Tuning an antibody against the MIT domain of USP8

A lone methionine sits among the helices of this binding site, offering a greasy foothold on a surface rich in lysines and glutamates. The target is the MIT domain of human ubiquitin carboxyl-terminal hydrolase 8 (USP8), and the binder is an antibody Fv. All structures and binding effects here are computed, not measured.

Target sequence: TKSYVHSALKIFKTAEECRLDRDEERAYVLYMKYVTVYNLIKKRPDFKQQQDYFHSILGPGNIKKAVEEAERLSESLKLRYEEA

Starting design: VH: QVQLVESGGGVVRPGRSLRLSCAASGFTFRIYDMNWVRQAPGKGLEWVAYISSNGKRKYYRDSVKGRFTISRDDSKNTLYLQMNSLRTEDTAVYYCARSHLLFFPHLGPRNSLNVWGLGTTVTVSS VL: DIVMTQSPLSLSVTPGEPASISCRSSQSLLVSYGFDLLDWYLQKPGHSPQLLIYLDLPYVSGVPDRFSGSGSGTEYTLKISRVEAEDVGVYYCMQSLQFPLTFGQGTKLEIK

Predicted starting complex, target first:
Amino acid sequence: TKSYVHSALKIFKTAEECRLDRDEERAYVLYMKYVTVYNLIKKRPDFKQQQDYFHSILGPGNIKKAVEEAERLSESLKLRYEEA
Amino acid sequence: QVQLVESGGGVVRPGRSLRLSCAASGFTFRIYDMNWVRQAPGKGLEWVAYISSNGKRKYYRDSVKGRFTISRDDSKNTLYLQMNSLRTEDTAVYYCARSHLLFFPHLGPRNSLNVWGLGTTVTVSS
Amino acid sequence: DIVMTQSPLSLSVTPGEPASISCRSSQSLLVSYGFDLLDWYLQKPGHSPQLLIYLDLPYVSGVPDRFSGSGSGTEYTLKISRVEAEDVGVYYCMQSLQFPLTFGQGTKLEIK
């Protein structure tokens, strides 16, 4: 369980690096991967027991940031794809 | 700022027609799926119709199928609902609503309604 | 059609206290990767509905952290950790698994 949480954090940090490098396609994929992994972690039986620990590692603001950035990137990428 | 503004509501007798319009601004209309949702006086929300961004897929609730037609004109950033053979049970505030543009792997686009219009009132009475 | 059933239909809450609203679907809304295709909307008095929670995830920007969704499969809960006066209105759940999209009956939240 702890390895899944640290893997999720690495995904989020890598998504942030890609966004800052303006690699929009990779950033989008990684933000969506983070959202997916977060949802799976949230549904594990031991999440409820260790919720404060999980939030200390994953940061409660990170899920909001990931969703927000994925939404912005979805629009940007769809516009670029249709113009190509 | 993202905005949806409906118009074309009014008071009509049963059997007549109305055409609702929804003007979109502040976002790229042509890439979003769009919906109509209605609310009868004192009642809950009821989804009415859907149109995909490219206009090729349309779905309707059963009670309006064959009477209502959803359409879009991307050059005018406008969504339409042509309502024919109106009945008293069609009386409601009609909202246009924008589907969320979030694409999940293996799930495809979603129909969460993240932007709503102000509503336009349709009253069908004798 | 998927039937969405909310309870309670009306709720009075003292400011600062928690509130819970339940939503039940007539079939599972659970899909791949553990996502539930269930949204929550709030309609404040005199206003259009607004999206609060989608896919059981917090909606960003302008939705306070005190709102959260939980549940899976056929049973879902919207929780407000500390109710404020601005939370007054009617709350609806909606499924987006299949057409027709369907809402619950609504839950009216009032302040005592």
């Amino acid at each position: 369980t702890k390895s899944y949480v640290h893997s999720a954090l690495k995904i989020f940090k890598t998504a942030e690096e890609c966004r800052l490098d303006r690699d929009e396609e990779r950033a989008y994929v990684l933000y969506m991967k983070y959202v997916t992994v977060y949802n799976l972690i949230k549904k594990r039986p031991d999440f409820k027991q260790q919720q404060d620990y999980f939030h200390s590692i994953l940061g409660p603001g990170n899920i909001k940031k990931a969703v927000e950035e994925a939404e912005r990137l979805s629009e940007s990428l769809k516009l670029r794809y249709e113009e190509a | 700022q993202v905005q949806l503004v409906e118009s074309g509501g009014g008071v009509v007798r049963p059997g007549r027609s109305l055409r609702l319009s929804c003007a979109a601004s502040g976002f790229t209309f042509r890439i979003y799926d769009m919906n109509w949702v209605r609310q009868a006086p004192g009642k809950g929300l009821e989804w009415v119709a859907y149109i995909s961004s490219n206009g090729k897929r349309k779905y309707y609730r059963d009670s309006v199928k064959g009477r209502f037609t959803i359409s879009r004109d991307d050059s005018k950033n406008t969504l339409y609902l042509q309502m024919n053979s109106l009945r008293t049970e069609d009386t409601a505030v009609y909202y246009c609503a924008r589907s969320h543009l979030l694409f999940f792997p293996h799930l495809g686009p979603r129909n969460s309604l993240n932007v709503w219009g102000l509503g336009t009132t349709v009253t069908v009475s004798s | 059609d998927i039937v969405m059933t909310q309870s309670p239909l009306s709720l009075s809450v003292t400011p600062g206290e928690p509130a819970s609203i339940s939503c039940r679907s007539s079939q599972s809304l659970l899909v791949s990767y553990g996502f539930d295709l269930l949204d929550w909307y709030l309609q404040k008095p005199g206003h259009s509905p607004q999206l609060l929670i989608y896919l059981d995830l917090p909606y960003v920007s302008g939705v306070p952290d005190r709102f959260s969704g939980s549940g899976s499969g056929t049973e879902y809960t919207l929780k407000i950790s500390r109710v404020e006066a601005e939370d007054v209105g009617v709350y609806y759940c909606m499924q987006s698994l299949q057409f027709p999209l369907t809402f619950g009956q609504g839950t009216k939240l009032e302040i005592k």

Numbering runs sequentially along each chain and follows no antibody scheme. Binder residues carry VH or VL, and all others belong to the target. Each variant is built on the best design so far, called the working design.

Suppose someone swaps in VH I31->W, where the CDR-H1 isoleucine rests against E75, K78, L79 and E82 and makes a backbone hydrogen bond with K78. Would that be an upgrade for binding? No, a large downgrade is predicted. The variant cannot be placed reliably on the target, so it is only a guess that tryptophan is too bulky here.

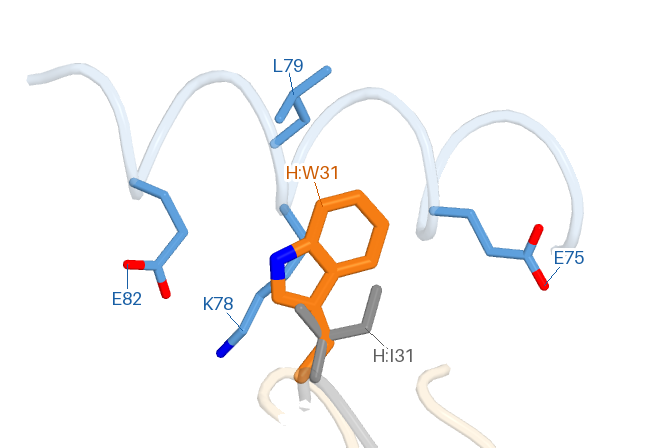
VH I31->W beside E75, K78, L79 and E82, with the old side chain gray, the new one orange and target residues blue. Dashes in these pictures mark polar contacts in a single prediction; some don't hold up in repeat predictions, and the text doesn't count them.

How does VL F35->Y, at a CDR-L1 ring lying against V35, T36 and N39, affect recognition of the target? Predicted recognition improves slightly, and the mutation enters the working design. The tyrosine hydrogen-bonds to T36, suggesting that a hydroxyl suits this partly polar patch.

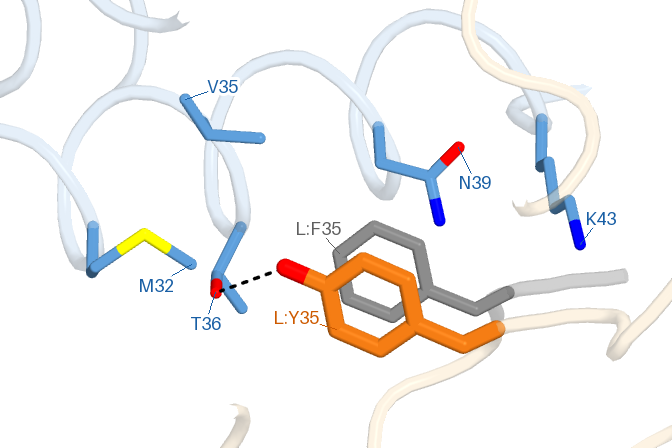
VL F35->Y near V35, T36 and N39.

What do VH H100->I, VH F103->Y, VH L107->I and VL Y59->M do to affinity? In CDR-H3, the histidine touches and hydrogen-bonds to E71, the phenylalanine has a backbone hydrogen bond with Y28, and the leucine has no lasting contact. The CDR-L2 tyrosine leans on I63 and K64. Predicted affinity increases slightly, and all four are kept. VH I100 still touches E71, VH Y103 retains the Y28 bond, VL M59 only grazes K64, and VH L101 gains a backbone bond with S74. No single mutation can be credited.

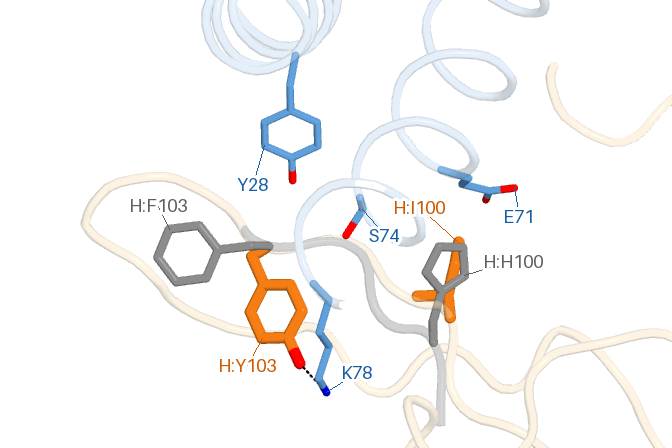
VH F103->Y and VH H100->I with Y28, E71, S74 and K78.

Where does a variant with VH I31->D, VH S53->Y, VH Y103->E and VL L30->D land? The old residues respectively lie against E75, K78 and L79, hydrogen-bond to K78, share a backbone bond with Y28, and brush K43. It is predicted on par with the working design, which stays. VH D31 touches K78 but sits near the like-charged E82, VH Y53 only skims K78, and the Y28 bond survives. New packing by neighbouring residues may offset the losses.

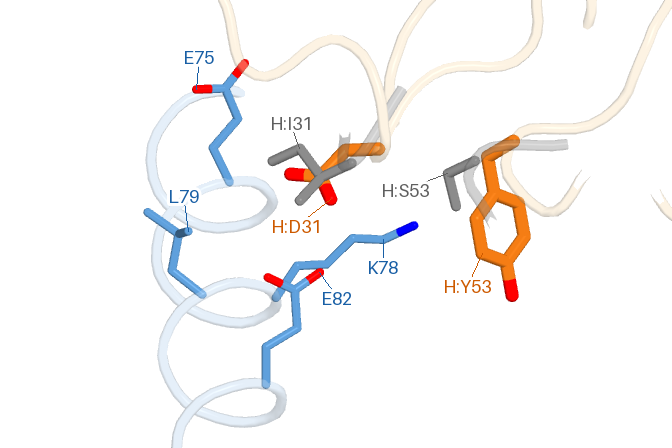
VH I31->D and VH S53->Y with E75, K78, L79 and E82.

Suppose VH I100->Y and VH L101->N replace the CDR-H3 residues that cover E71 and the S74–E75 pair, respectively. Is that an upgrade? No, it is a predicted downgrade. The tyrosine still meets E71 and the asparagine hydrogen-bonds to K78, but the leucine's packing is gone, and VH I31 lets go of K78 and L79. The polar gain probably fails to repay the lost packing.

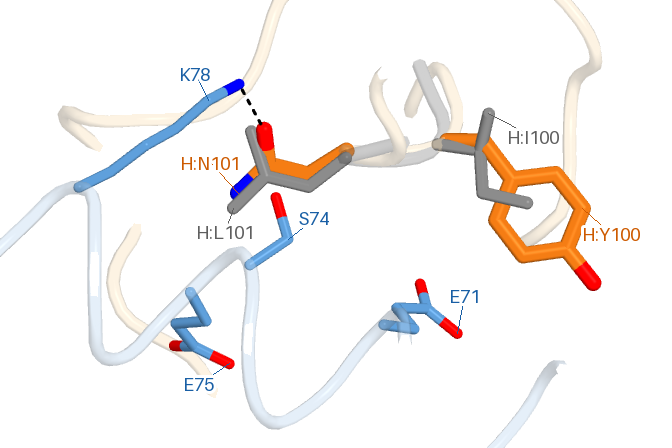
VH L101->N and VH I100->Y with E71, S74, E75 and K78.

How does recognition respond to VH I100->R alone, at the isoleucine touching E71? It looks essentially the same in the prediction, and the isoleucine stays. Arginine forms a salt bridge with E71, but the cost of stripping water from the charges may cancel the benefit.

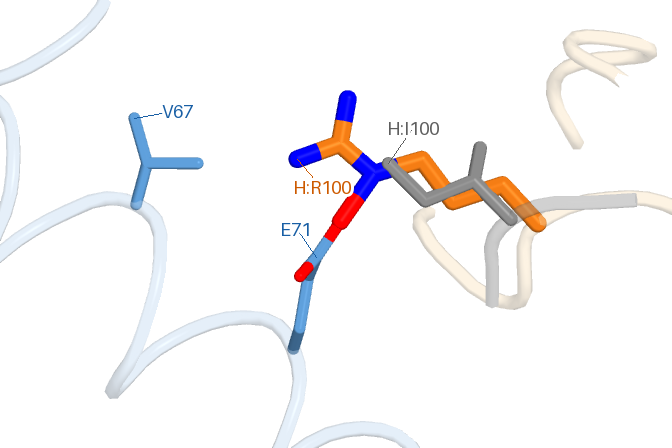
VH I100->R near V67 and E71.

What happens to affinity with VH Y103->F and VL Y35->F? The first tyrosine has the backbone bond with Y28, while the second touches V35 and hydrogen-bonds to T36. No discernible effect is predicted, and both tyrosines remain. The Y28 bond persists, and VL F35 packs without bonding to T36. A new salt bridge from VH R98 to E71 may mask that loss.

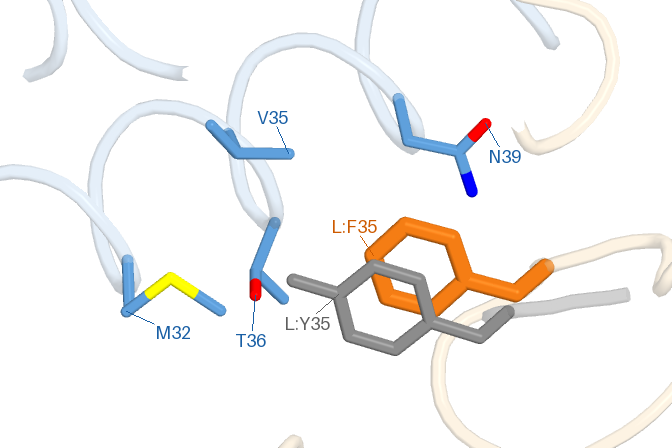
VL Y35->F with M32, V35, T36 and N39.

Where does VH Y103->F, at the Y28 contact, land when paired with VL V60->S, at a CDR-L2 valine now without a stable partner? It is computed to be on par and is not adopted. The serine reaches E68, and the Y28 bond again holds, as expected if it does not depend on the binder's side chain.

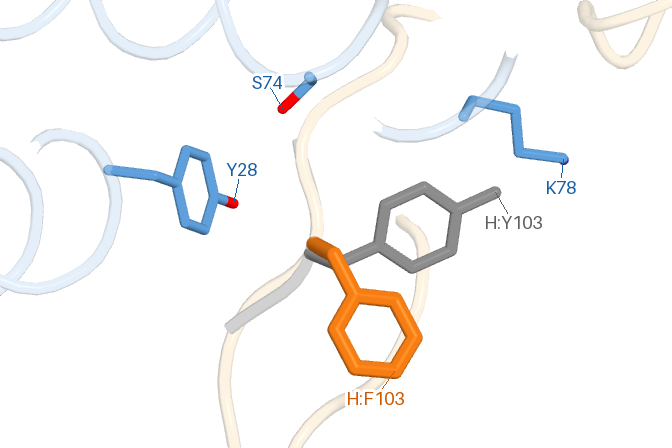
VH Y103->F with Y28, S74 and K78.

Would binding get an upgrade from VH R30->W, at a CDR-H1 arginine that currently just brushes L79 and E82? No, the prediction is a downgrade. Tryptophan packs against both, while VL D56 loses its backbone bond with K42. A positive charge near E82 may be worth more than added bulk.

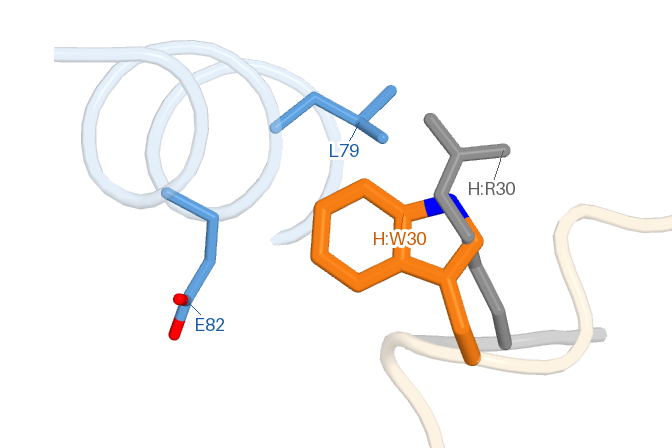
VH R30->W beside L79 and E82.

Does recognition change with VH T28->K, where the CDR-H1 threonine hydrogen-bonds to E75 and touches L79? Modelled recognition is essentially unchanged, so threonine stays. Lysine lies along both residues and makes a backbone bond with E75 but no salt bridge, apparently an even exchange.

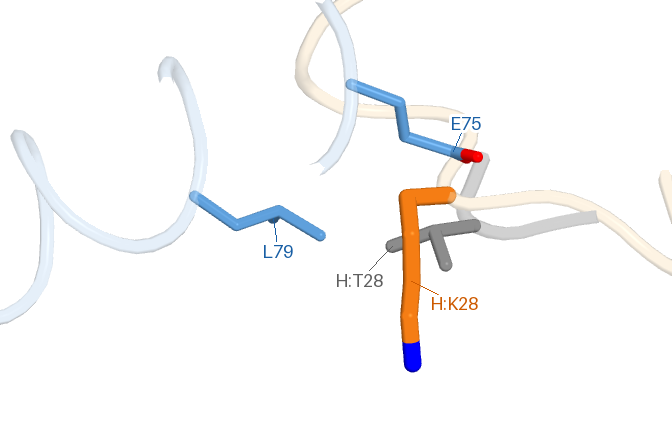
VH T28->K beside E75 and L79.

What is the effect on affinity of VH K56->N in CDR-H2 and VH S99->N in CDR-H3, where neither old residue holds a target contact? Predicted affinity increases greatly, and both join the working design. Neither asparagine engages the target, so direct contacts do not explain the gain. Elsewhere, VH P105 settles on M32, VL L57 on N39 and VL M59 on V35. A change in loop shape is plausible, though the two mutations cannot be separated.

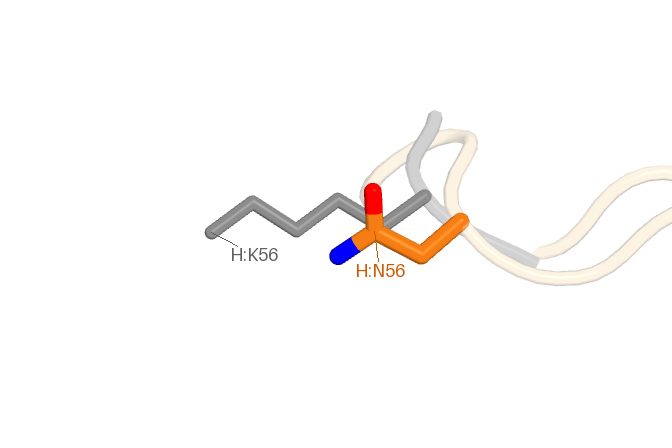
VH K56->N, with no target residue close enough to draw.

Where does the combination of VH R57->N, VH H106->G, VH R110->Y and VL L30->V land? The three VH residues have no regular target partner, and the leucine grazes K43. It is predicted on par and is set aside. None of the new residues keeps a target contact, which may explain the tolerance.

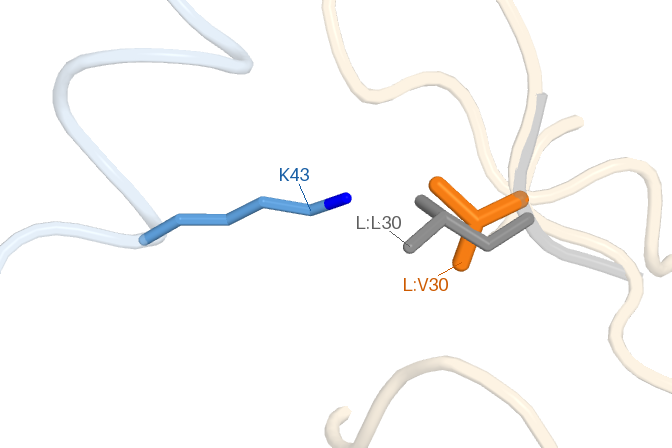
VL L30->V near K43.

Suppose someone introduces VH D33->N in CDR-H1 and VH S112->A in CDR-H3, both at positions without lasting target contact. Would binding be upgraded? No, a downgrade is computed. The replacements also stay off the target, but VH P105 leaves M32, VL L57 leaves Y38, and VL D56 loses its backbone bond with K42. One or both old residues may help position the loops.

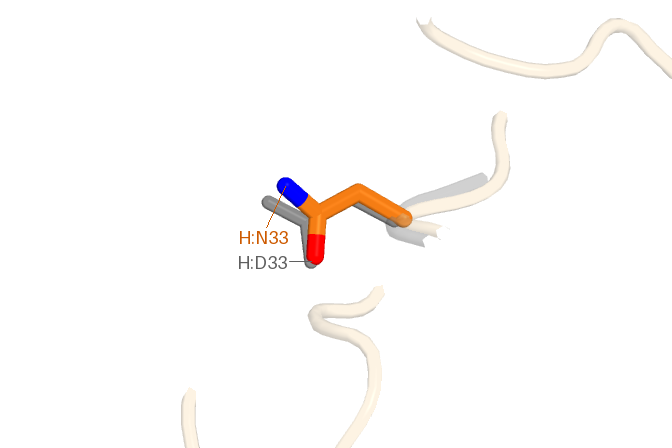
VH D33->N, with no target residue within drawing range.

How does recognition fare with VH I31->H, VH Y103->I, VL D36->Y and VL S61->I? In that order, the old residues cover E75, K78 and L79, share a backbone bond with Y28, form a salt bridge with K43, and skim K64 and E68. Predicted recognition suffers badly. Both new VH residues reach R80, hinting at a shifted fit, and VL I61 meets E68. VL Y36 touches K43 without pairing with its charge, and VL G34 loses its bond to that lysine. The blame cannot be assigned to one mutation.

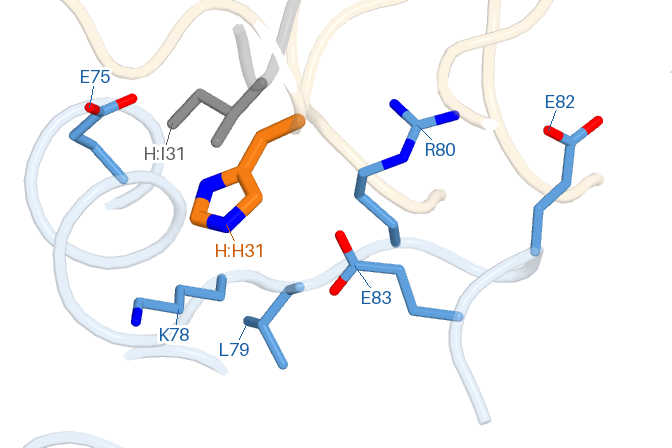
VH I31->H with E75, K78, L79, R80 and E82.

What does VL Y35->F alone do to affinity, given that the tyrosine now hydrogen-bonds to T36 and rests on T36 and N39? Predicted affinity decreases. Phenylalanine covers V35, T36 and N39 but cannot make the bond, and VL L57 slips off Y38 and N39. The hydroxyl therefore seems useful, although its removal alongside VH Y103->F is neutral in an earlier design.

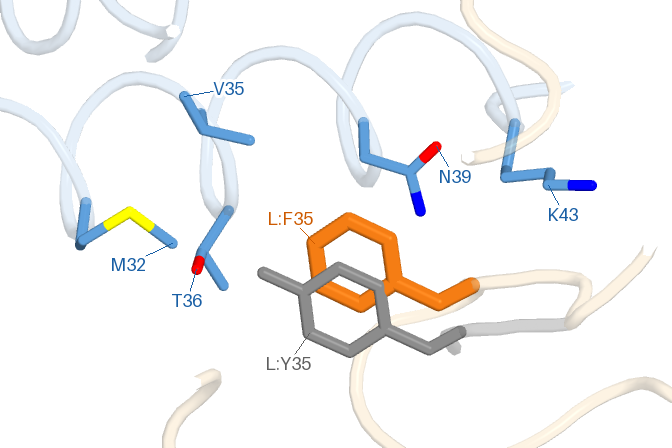
VL Y35->F among V35, T36, N39 and K43.

Where does a variant with VH N56->K, VH Y103->F, VH N114->G and VL M59->Y land? VH N56 has no stable contact, VH Y103 has its Y28 bond, VH N114 brushes E71, and VL M59 nestles against V35, I63 and V67. It is predicted far below the working design. The Y28 bond holds, but VL Y59 lies on E71, away from the methionine's hydrophobic patch. Leaving that patch may be costly, as may the restored lysine or a more flexible CDR-H3.

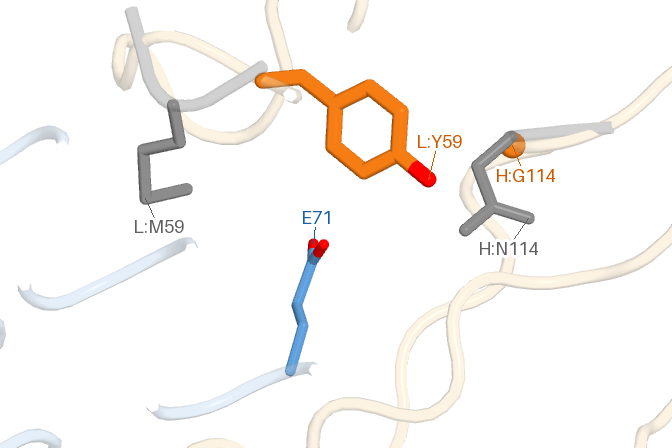
VL M59->Y and VH N114->G near E71, with the old binder laid onto the new pose.

The best design overall carries VH K56->N, VH S99->N, VH H100->I, VH F103->Y, VH L107->I, VL F35->Y and VL Y59->M. It is predicted to bind far better than the start, with moderate confidence in the modelled interface.

Final design: VH: QVQLVESGGGVVRPGRSLRLSCAASGFTFRIYDMNWVRQAPGKGLEWVAYISSNGNRKYYRDSVKGRFTISRDDSKNTLYLQMNSLRTEDTAVYYCARNILLYFPHIGPRNSLNVWGLGTTVTVSS VL: DIVMTQSPLSLSVTPGEPASISCRSSQSLLVSYGYDLLDWYLQKPGHSPQLLIYLDLPMVSGVPDRFSGSGSGTEYTLKISRVEAEDVGVYYCMQSLQFPLTFGQGTKLEIK

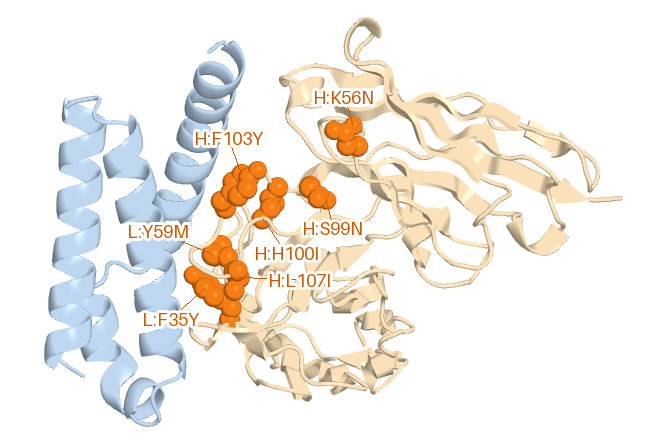
The final complex, with the target pale blue, the binder pale orange and the side chains that differ from the start as orange spheres.

The predictions favor moderately sized hydrophobic side chains along the target's helices: VH I31 against E75, K78 and L79, VH L101 and VH L102 along the stretch from A70 to E75, and VL M59 on V35, I63 and V67. VH F104 and VH P105 cover M32. Around this packing, they favor a tyrosine at VL 35 to bond with T36, and complementary charges, with VH R30 facing E82, VL D36 facing K43, VL D56 facing K42 and VL D65 facing K64. VH 103 keeps its backbone bond with Y28 with every side chain tried.

They disfavor tryptophan at VH 30 or VH 31, and give no clear reward for added positive charge at VH 28 or VH 100. Away from the contact surface, they favor keeping the pair VH N56 and VH N99 and the pair VH D33 and VH S112, since residues with no steady hold on the target can still change predicted binding.